Target, a DUF1877 family protein from Actinomycetes (possibly one domain of it): MEATAQSDGVAGEDLLTRDVHMWIYASDEPGGYRIPDVPEEVSEAAGPEVARTKLWGSEAAHGLCATFLPHLAERDLRVQPDDVEAFATECAVLMVNLAVLSAASGYDEDRIRGYLRNFISAADRAREAGGGVLIW

Starting binder, a 120-residue nanobody (VHH): EVQLVESGGGLVQAGGSLRLSCAASGFTISSYAMTWYRQAPGKEREWVAAILGNGLTGYADSVKGRFTISRDNSKNTVYLQMNSLKPEDTAVYYCNVNIILSKTEFYVYWGQGTQVTVSS

Co-folded model of the target and the binder:
Amino acid sequence: MEATAQSDGVAGEDLLTRDVHMWIYASDEPGGYRIPDVPEEVSEAAGPEVARTKLWGSEAAHGLCATFLPHLAERDLRVQPDDVEAFATECAVLMVNLAVLSAASGYDEDRIRGYLRNFISAADRAREAGGGVLIW
Amino acid sequence: EVQLVESGGGLVQAGGSLRLSCAASGFTISSYAMTWYRQAPGKEREWVAAILGNGLTGYADSVKGRFTISRDNSKNTVYLQMNSLKPEDTAVYYCNVNIILSKTEFYVYWGQGTQVTVSS
Repeated sequence: MEATAQSDGVAGEDLLTRDVHMWIYASDEPGGYRIPDVPEEVSEAAGPEVARTKLWGSEAAHGLCATFLPHLAERDLRVQPDDVEAFATECAVLMVNLAVLSAASGYDEDRIRGYLRNFISAADRAREAGGGVLIW
Repeated sequence: EVQLVESGGGLVQAGGSLRLSCAASGFTISSYAMTWYRQAPGKEREWVAAILGNGLTGYADSVKGRFTISRDNSKNTVYLQMNSLKPEDTAVYYCNVNIILSKTEFYVYWGQGTQVTVSS
């Protein structure tokens, strides 16, 4: 359930949107990684905070054999470079099964498609750069 | 070779029931989402129901409560039990599986379809 237009912001934690990024190793950064800037036209939306449990960690996602995205129910997702192709494949499996994901989660297919497209785009950039994917 | 063969369609009066079968070969049905679609004359193909590898099922709102998807893994067959049929359920029903091996290697399979006609 999305928050109403009358929500006044920070008090409604379910209004917080999450982002998907490519990350690369950067030994000179405190966490050992950097998130490069992306072109203005690239969307990084990963859904509202509640999607962590209602969509990505849903039983439907588990039933489609997702193993990466369901971790979002418990923590931020950090996909290592060696796992980027498997993550992208998982997103593709979900993409061709939007109807059952939508029915199980209550999210519209177009919205789910948009998030998955962003995840695949981030995975493509990560593969090209030798980096990983982060959803937080 | 992957094949999907639907059967069980026919003519039935409104309020009646039919059970469709989708016999699969060339892959193990419990490893993939198995899906029923339908297409009425002059309309786009429409998702009806799916059964996932873990047994979870999902239904389109228009059939929820009336249709039940199930499977028999020992026969590698998926079923669609259709109860309380309405004239608007009239369509060709198709079984579908998408087999995705990687982002760039994926296959979409459809059966030939089975006609369901619901008369008043």

The site is mostly helical. It includes the target's Glu59 to Cys65, an acidic stretch around Asp83 and Glu85, and a largely nonpolar face running from Thr89 to Ala104. The starting binder meets it with framework residue Trp47, CDR2 and CDR3. Residues are numbered sequentially along each chain, without an antibody numbering scheme.

All structures and binding effects here are computed, and none has been measured. Each candidate carries one or more swaps in the binder and is compared with the incumbent, the best design up to that point.

What does p.Gly58Tyr in CDR2 do to the starting design?

Prediction: The modelled interface improves greatly. Gly58 hardly reaches the target's Val100, whereas tyrosine lies against Ala60, Val100, Ala103 and Ala104. The ring probably helps by covering nonpolar surface that glycine leaves open. The binder also shifts, gaining CDR3 contacts with the target's Glu85, Ala86 and Ala92 while giving up some packing elsewhere. This candidate becomes the incumbent.

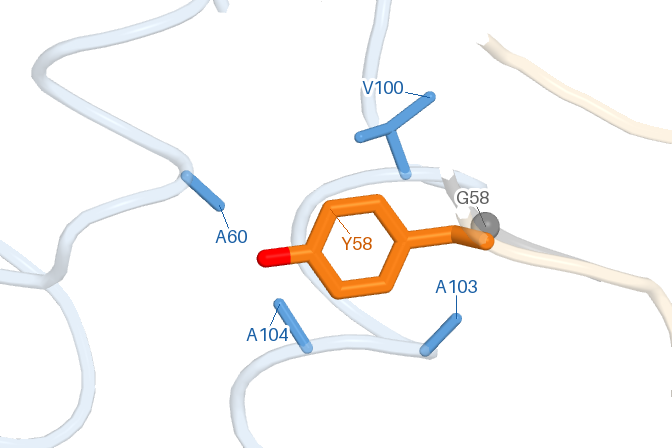
The p.Gly58Tyr swap, with the old residue in gray, the new in orange, and target residues Ala60, Val100, Ala103 and Ala104 in blue. In every panel, a dashed line is a polar contact in that particular model; only those that persist from model to model count as bonds in the text.

How do p.Asn54Asp and p.Tyr58Phe in CDR2 fare together with p.Thr104Gly in CDR3?

Prediction: The set is computed to be strongly unfavorable, with no reliable bound arrangement, and is dropped. In the incumbent, Asn54 hydrogen-bonds to the backbone of the target's Glu59, Tyr58 covers the alanine-rich patch, and Thr104 rests on the target's Glu85. Aspartate would put negative charge near Glu59, phenylalanine lacks the hydroxyl, and glycine may loosen the loop. Any of these could contribute.

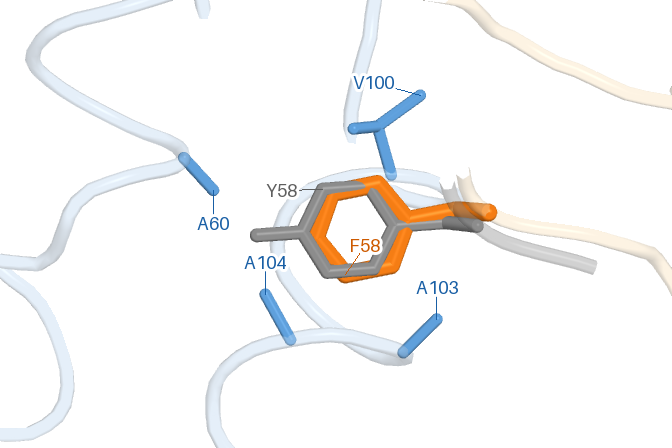
The p.Tyr58Phe swap, with target residues Ala60, Val100, Ala103 and Ala104.

What follows from pairing p.Leu52Met in CDR2 with p.Thr104Asn?

Prediction: This is a poorer predicted binder, so the incumbent stays. Leu52 nestles among the target's Ala60, Gly63, Leu64 and Val100, but methionine keeps only Ala60. The binder's Asn104 loses the packing on Glu85 and merely grazes Ala86. The pose moves, bringing CDR1 against the target's Gly63 and Cys65 and drawing Tyr58 off Ala60 and Val100. Branched leucine may fit this spot better, though neither swap is tested alone.

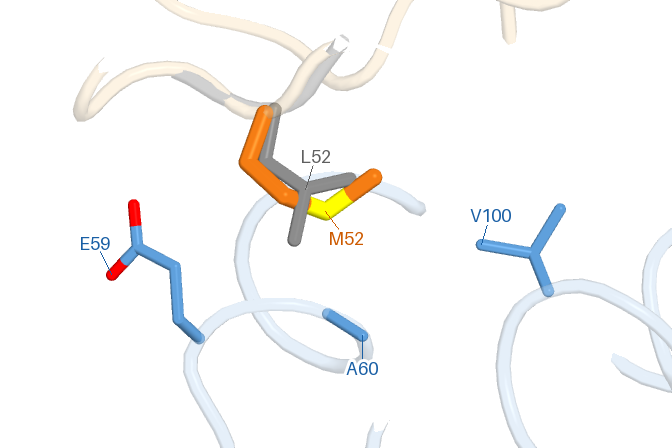
The p.Leu52Met swap, with the old binder laid onto the new pose and target residues Glu59, Ala60 and Val100 drawn.

What happens with p.Thr104Ser alone?

Prediction: The swap is predicted to be neutral and is not kept. Serine rests against the target's Glu85 as threonine does, which suggests that threonine's extra methyl group adds little here.

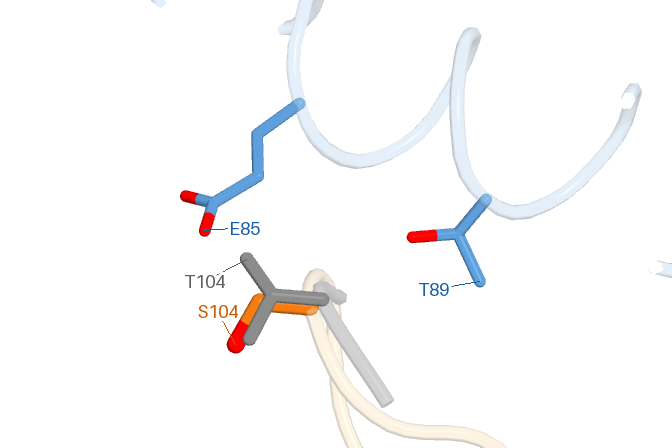
The p.Thr104Ser swap, with target residues Glu85 and Thr89.

How does p.Tyr58Met compare with the incumbent?

Prediction: The modelled interface deteriorates, and tyrosine is retained. Methionine still reaches the target's Val100, Ala103 and Ala104 but misses Ala60. The binder's Leu56 picks up Ala60 and Asn54 settles against Gly63, apparently without making up the difference. A broad ring seems to span this patch better than a slender, flexible chain.

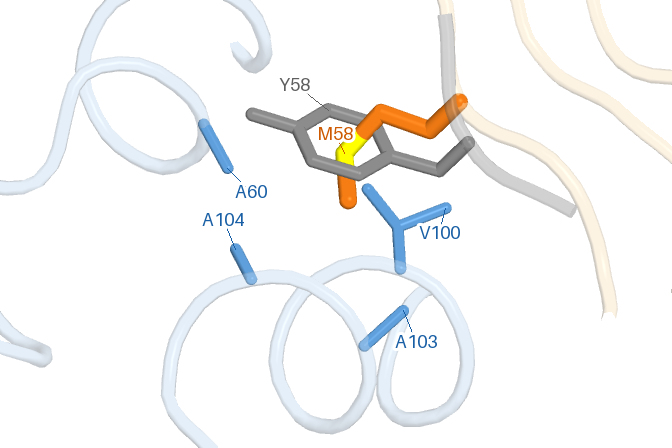
The p.Tyr58Met swap, with target residues Ala60, Val100, Ala103 and Ala104.

What is the effect of p.Ser31Arg in CDR1 combined with p.Leu52Asp?

Prediction: The pair is predicted to be severely deleterious and is discarded, as no convincing complex emerges. Ser31 only brushes the target's Cys65, while Leu52 sits in nonpolar surroundings that include Leu64 and Val100. Burying a carboxylate there is a plausible cause, but the bulky arginine may share the blame.

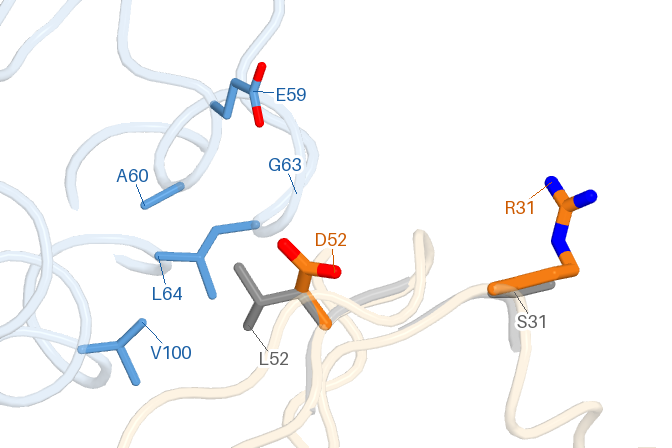
The p.Leu52Asp and p.Ser31Arg variant laid onto the earlier design's pose, with target residues Glu59, Ala60, Gly63, Leu64 and Val100.

Does p.Leu56Phe in CDR2 make a difference?

Prediction: Computed binding is essentially unchanged, and leucine stays. Both side chains lean on the target's Glu59, and the larger ring finds no further partner.

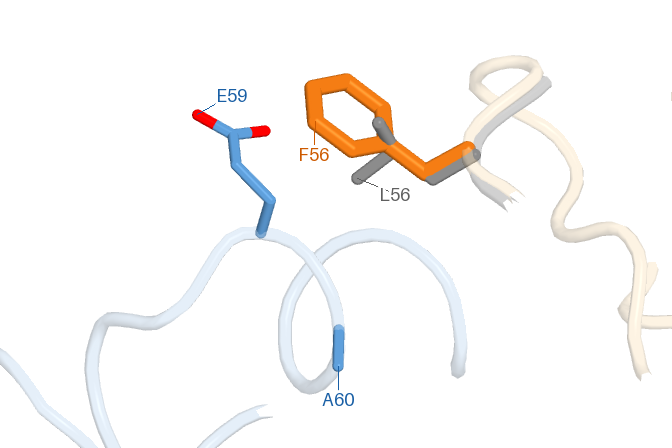
The p.Leu56Phe swap, with target residues Glu59 and Ala60.

Where does p.Ser31Ala with p.Phe106Leu in CDR3 leave the design?

Prediction: The modelled interface is about as good as before, and the incumbent is unchanged. Alanine, like serine, scarcely meets the target's Cys65. Leucine keeps phenylalanine's contacts with the target's Ala92 and Val93 but loses Val96, and the binder's Lys103 slips off Ala86. An aromatic ring thus appears dispensable at binder position 106.

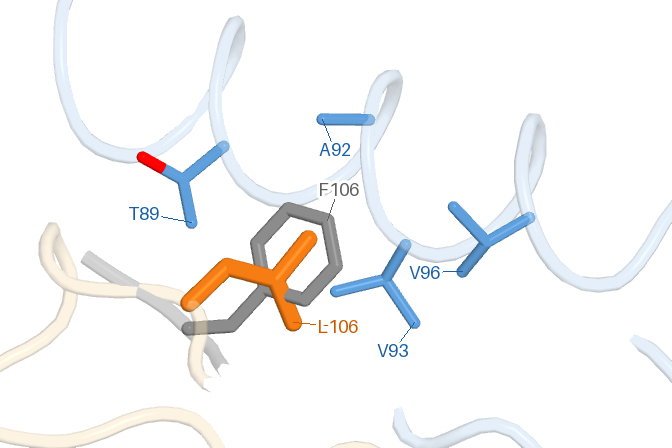
The p.Phe106Leu swap, with target residues Thr89, Ala92, Val93 and Val96.

What about p.Phe106Tyr?

Prediction: This swap is computed to be unfavorable and is not adopted. The ring keeps the target's Ala92 and Val93 and trades Val96 for Thr89, while the binder's Lys103 gains a salt bridge to Asp83. These contacts do not readily explain the decline, since the leucine candidate also loses Val96 at no evident cost. The added hydroxyl may be poorly suited to this nonpolar face.

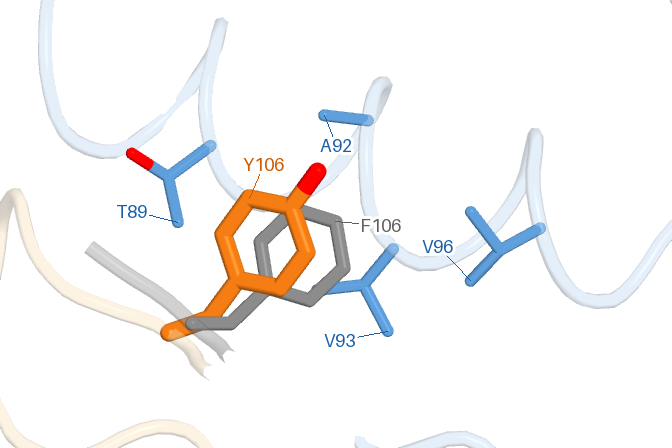
The p.Phe106Tyr swap, with target residues Thr89, Ala92, Val93 and Val96.

What comes of p.Ala33Arg in CDR1 alongside p.Asn98Tyr and p.Phe106Gln in CDR3?

Prediction: The result is a much poorer predicted binder, which cannot be placed on the target with confidence and is set aside. In the incumbent, Ala33 lies at the edge of the target's Leu64, and both Asn98 and Phe106 touch Val96. Arginine and tyrosine could crowd the interface, and glutamine puts a polar group on nonpolar surface. Their effects cannot be separated.

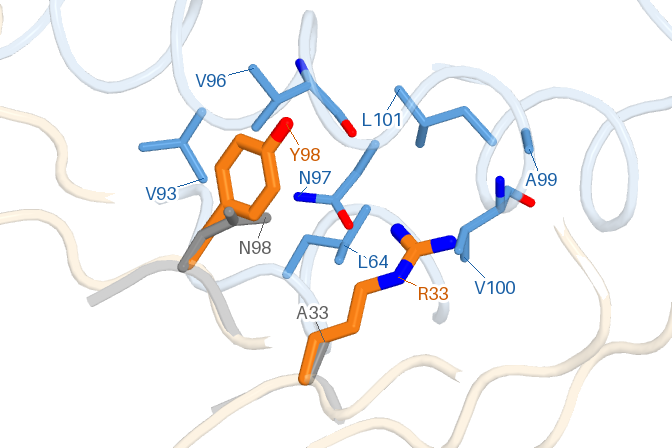
The p.Ala33Arg and p.Asn98Tyr swaps laid onto the earlier design's pose, with target residues including Leu64, Val93, Val96 and Val100.

How does the design respond to p.Lys103Arg and p.Val108Leu, both in CDR3?

Prediction: The pair is predicted to be beneficial and makes the new incumbent. Lys103 packs against the target's Ala86 and hydrogen-bonds through its backbone to Thr89. Arginine keeps Ala86, lacks that hydrogen bond, and forms a salt bridge with Asp83. Val108 has no consistent partner, but the longer leucine reaches the target's Val96. The binder's Thr104 also gains Ala86. Charge pairing and added nonpolar contact could each help, and neither swap can be credited alone.

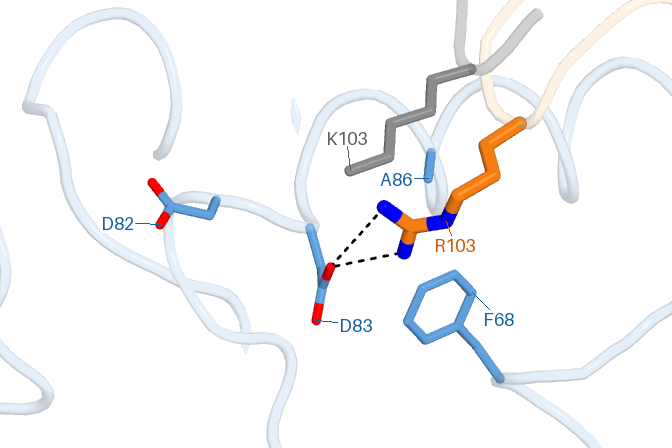
The p.Lys103Arg swap, with target residues Phe68, Asp82, Asp83 and Ala86.

What does p.Tyr58Asp do in this background?

Prediction: It is computed to be highly unfavorable, leaving no trustworthy binding pose, so Tyr58 remains. The ring covering the target's Ala60, Val100, Ala103 and Ala104 gives way to a short, charged side chain. Aspartate probably both forfeits that packing and resists burial, consistent with a need for nonpolar bulk here.

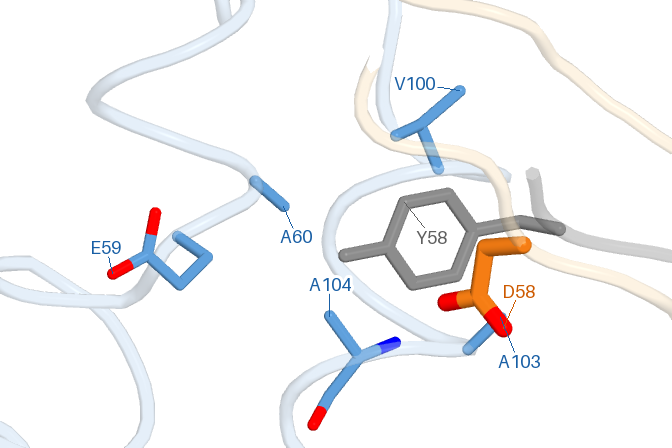
The p.Tyr58Asp swap, with target residues Glu59, Ala60, Val100, Ala103 and Ala104.

What is the outcome of p.Gly53Ser in CDR2?

Prediction: The effect is predicted to be neutral, and the incumbent stands. Gly53 is by now only in faint contact with the target's Gly63. Serine hydrogen-bonds to that residue's backbone through both its own backbone and its side chain, and the binder's Asn54 packs there too. The new bonds may do little more than replace bonds to water.

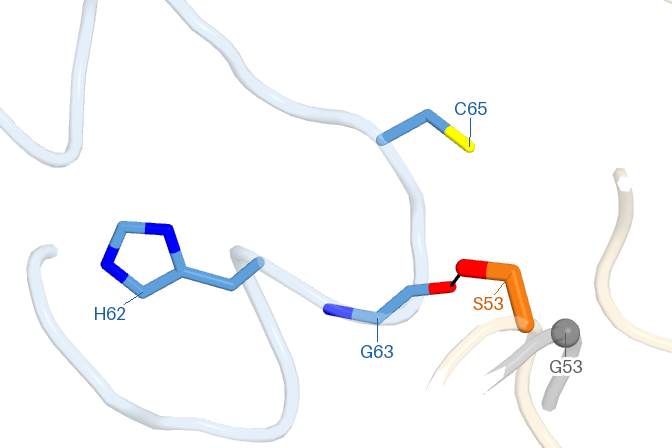
The p.Gly53Ser swap, with target residues His62, Gly63 and Cys65.

And if p.Gly53Ser is combined with p.Glu105Ser and p.Phe106Leu in CDR3?

Prediction: The modelled interface improves, and all three swaps are carried forward. Ser53 again bonds to the target's Gly63. Ser105, like the glutamate before it, just skims Thr89, and Leu106 keeps Ala92 and Val93 while letting go of Thr89. The binder's Asn54, Asn98 and Ile100 gain packing on Gly63, Val96 and Thr89, respectively. Removing a negative charge near the target's acidic stretch might help, given that the other swaps appear earlier in neutral candidates. However, p.Glu105Ser is never tested alone, so the gain belongs to the combination.

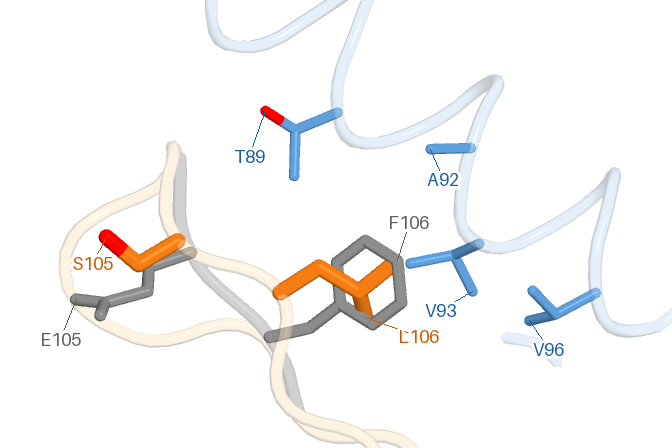
The p.Phe106Leu and p.Glu105Ser swaps, with target residues Thr89, Ala92, Val93 and Val96.

What does p.Ala50Leu in CDR2 bring?

Prediction: The swap is predicted to be strongly deleterious and is not kept. Alanine barely reaches the target's Val100. Leucine packs against it, but the pose shifts and the binder's Leu52 loses Gly63, Leu64 and Val100. New CDR1 contacts and a hydrogen bond from the binder's Tyr37 to the target's Asn97 do not appear to compensate. The larger side chain probably acts as a wedge.

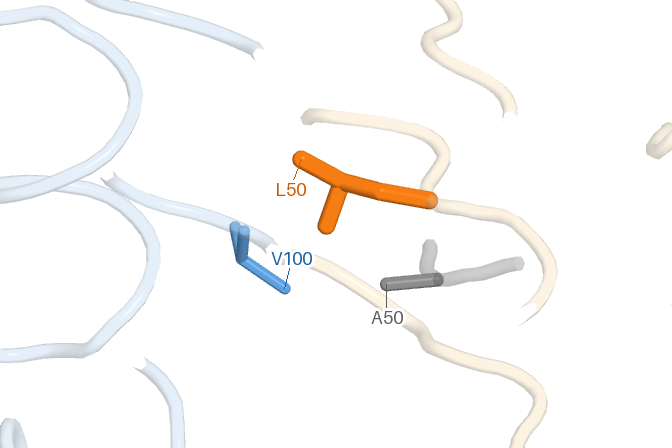
The p.Ala50Leu swap, with target residue Val100.

The best design overall carries p.Gly53Ser, p.Gly58Tyr, p.Lys103Arg, p.Glu105Ser, p.Phe106Leu and p.Val108Leu. It is a far better predicted binder than the start, and its interface is modelled with confidence.

Final binder: EVQLVESGGGLVQAGGSLRLSCAASGFTISSYAMTWYRQAPGKEREWVAAILSNGLTYYADSVKGRFTISRDNSKNTVYLQMNSLKPEDTAVYYCNVNIILSRTSLYLYWGQGTQVTVSS

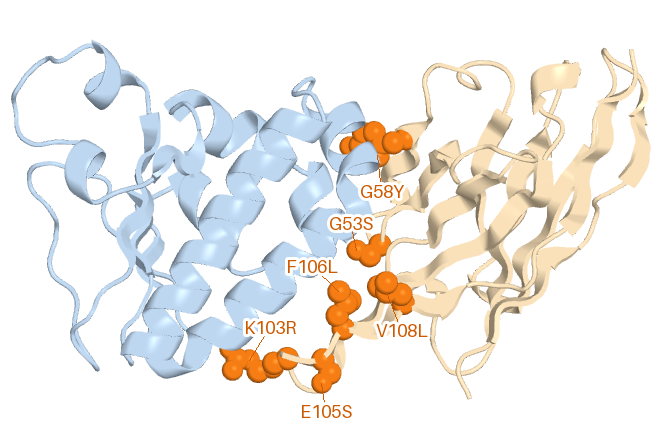
The whole final complex, with the target in pale blue, the binder in pale orange, and side chains that differ from the start as orange spheres.

The predictions favor nonpolar coverage around the target's Ala60, Val100, Ala103 and Ala104, supplied by the binder's Trp47, Leu52 and Tyr58. The evidence is clearest for a broad ring at position 58 and a small residue at 50. Nearby, the binder's Ser53 and Asn54 offer hydrogen bonds to the target backbone at Gly63 and Glu59, and position 56 accepts leucine or phenylalanine.

In CDR3, the models favor nonpolar side chains at 100 and 106 against the target's Val93, with Asn98 beside Val96. They also favor arginine at 103 facing the target's Asp83, introduced together with Leu108, whose Val96 contact is not evident in the final model. A small hydroxyl-bearing residue suits 104, and an uncharged 105 may help.

The predictions argue against leucine at binder position 50, methionine or aspartate at 58, and tyrosine at 106. Aspartate at 52 or 54 and bulky residues at 33 or 98 also warrant caution, although they are seen only in combination with other swaps.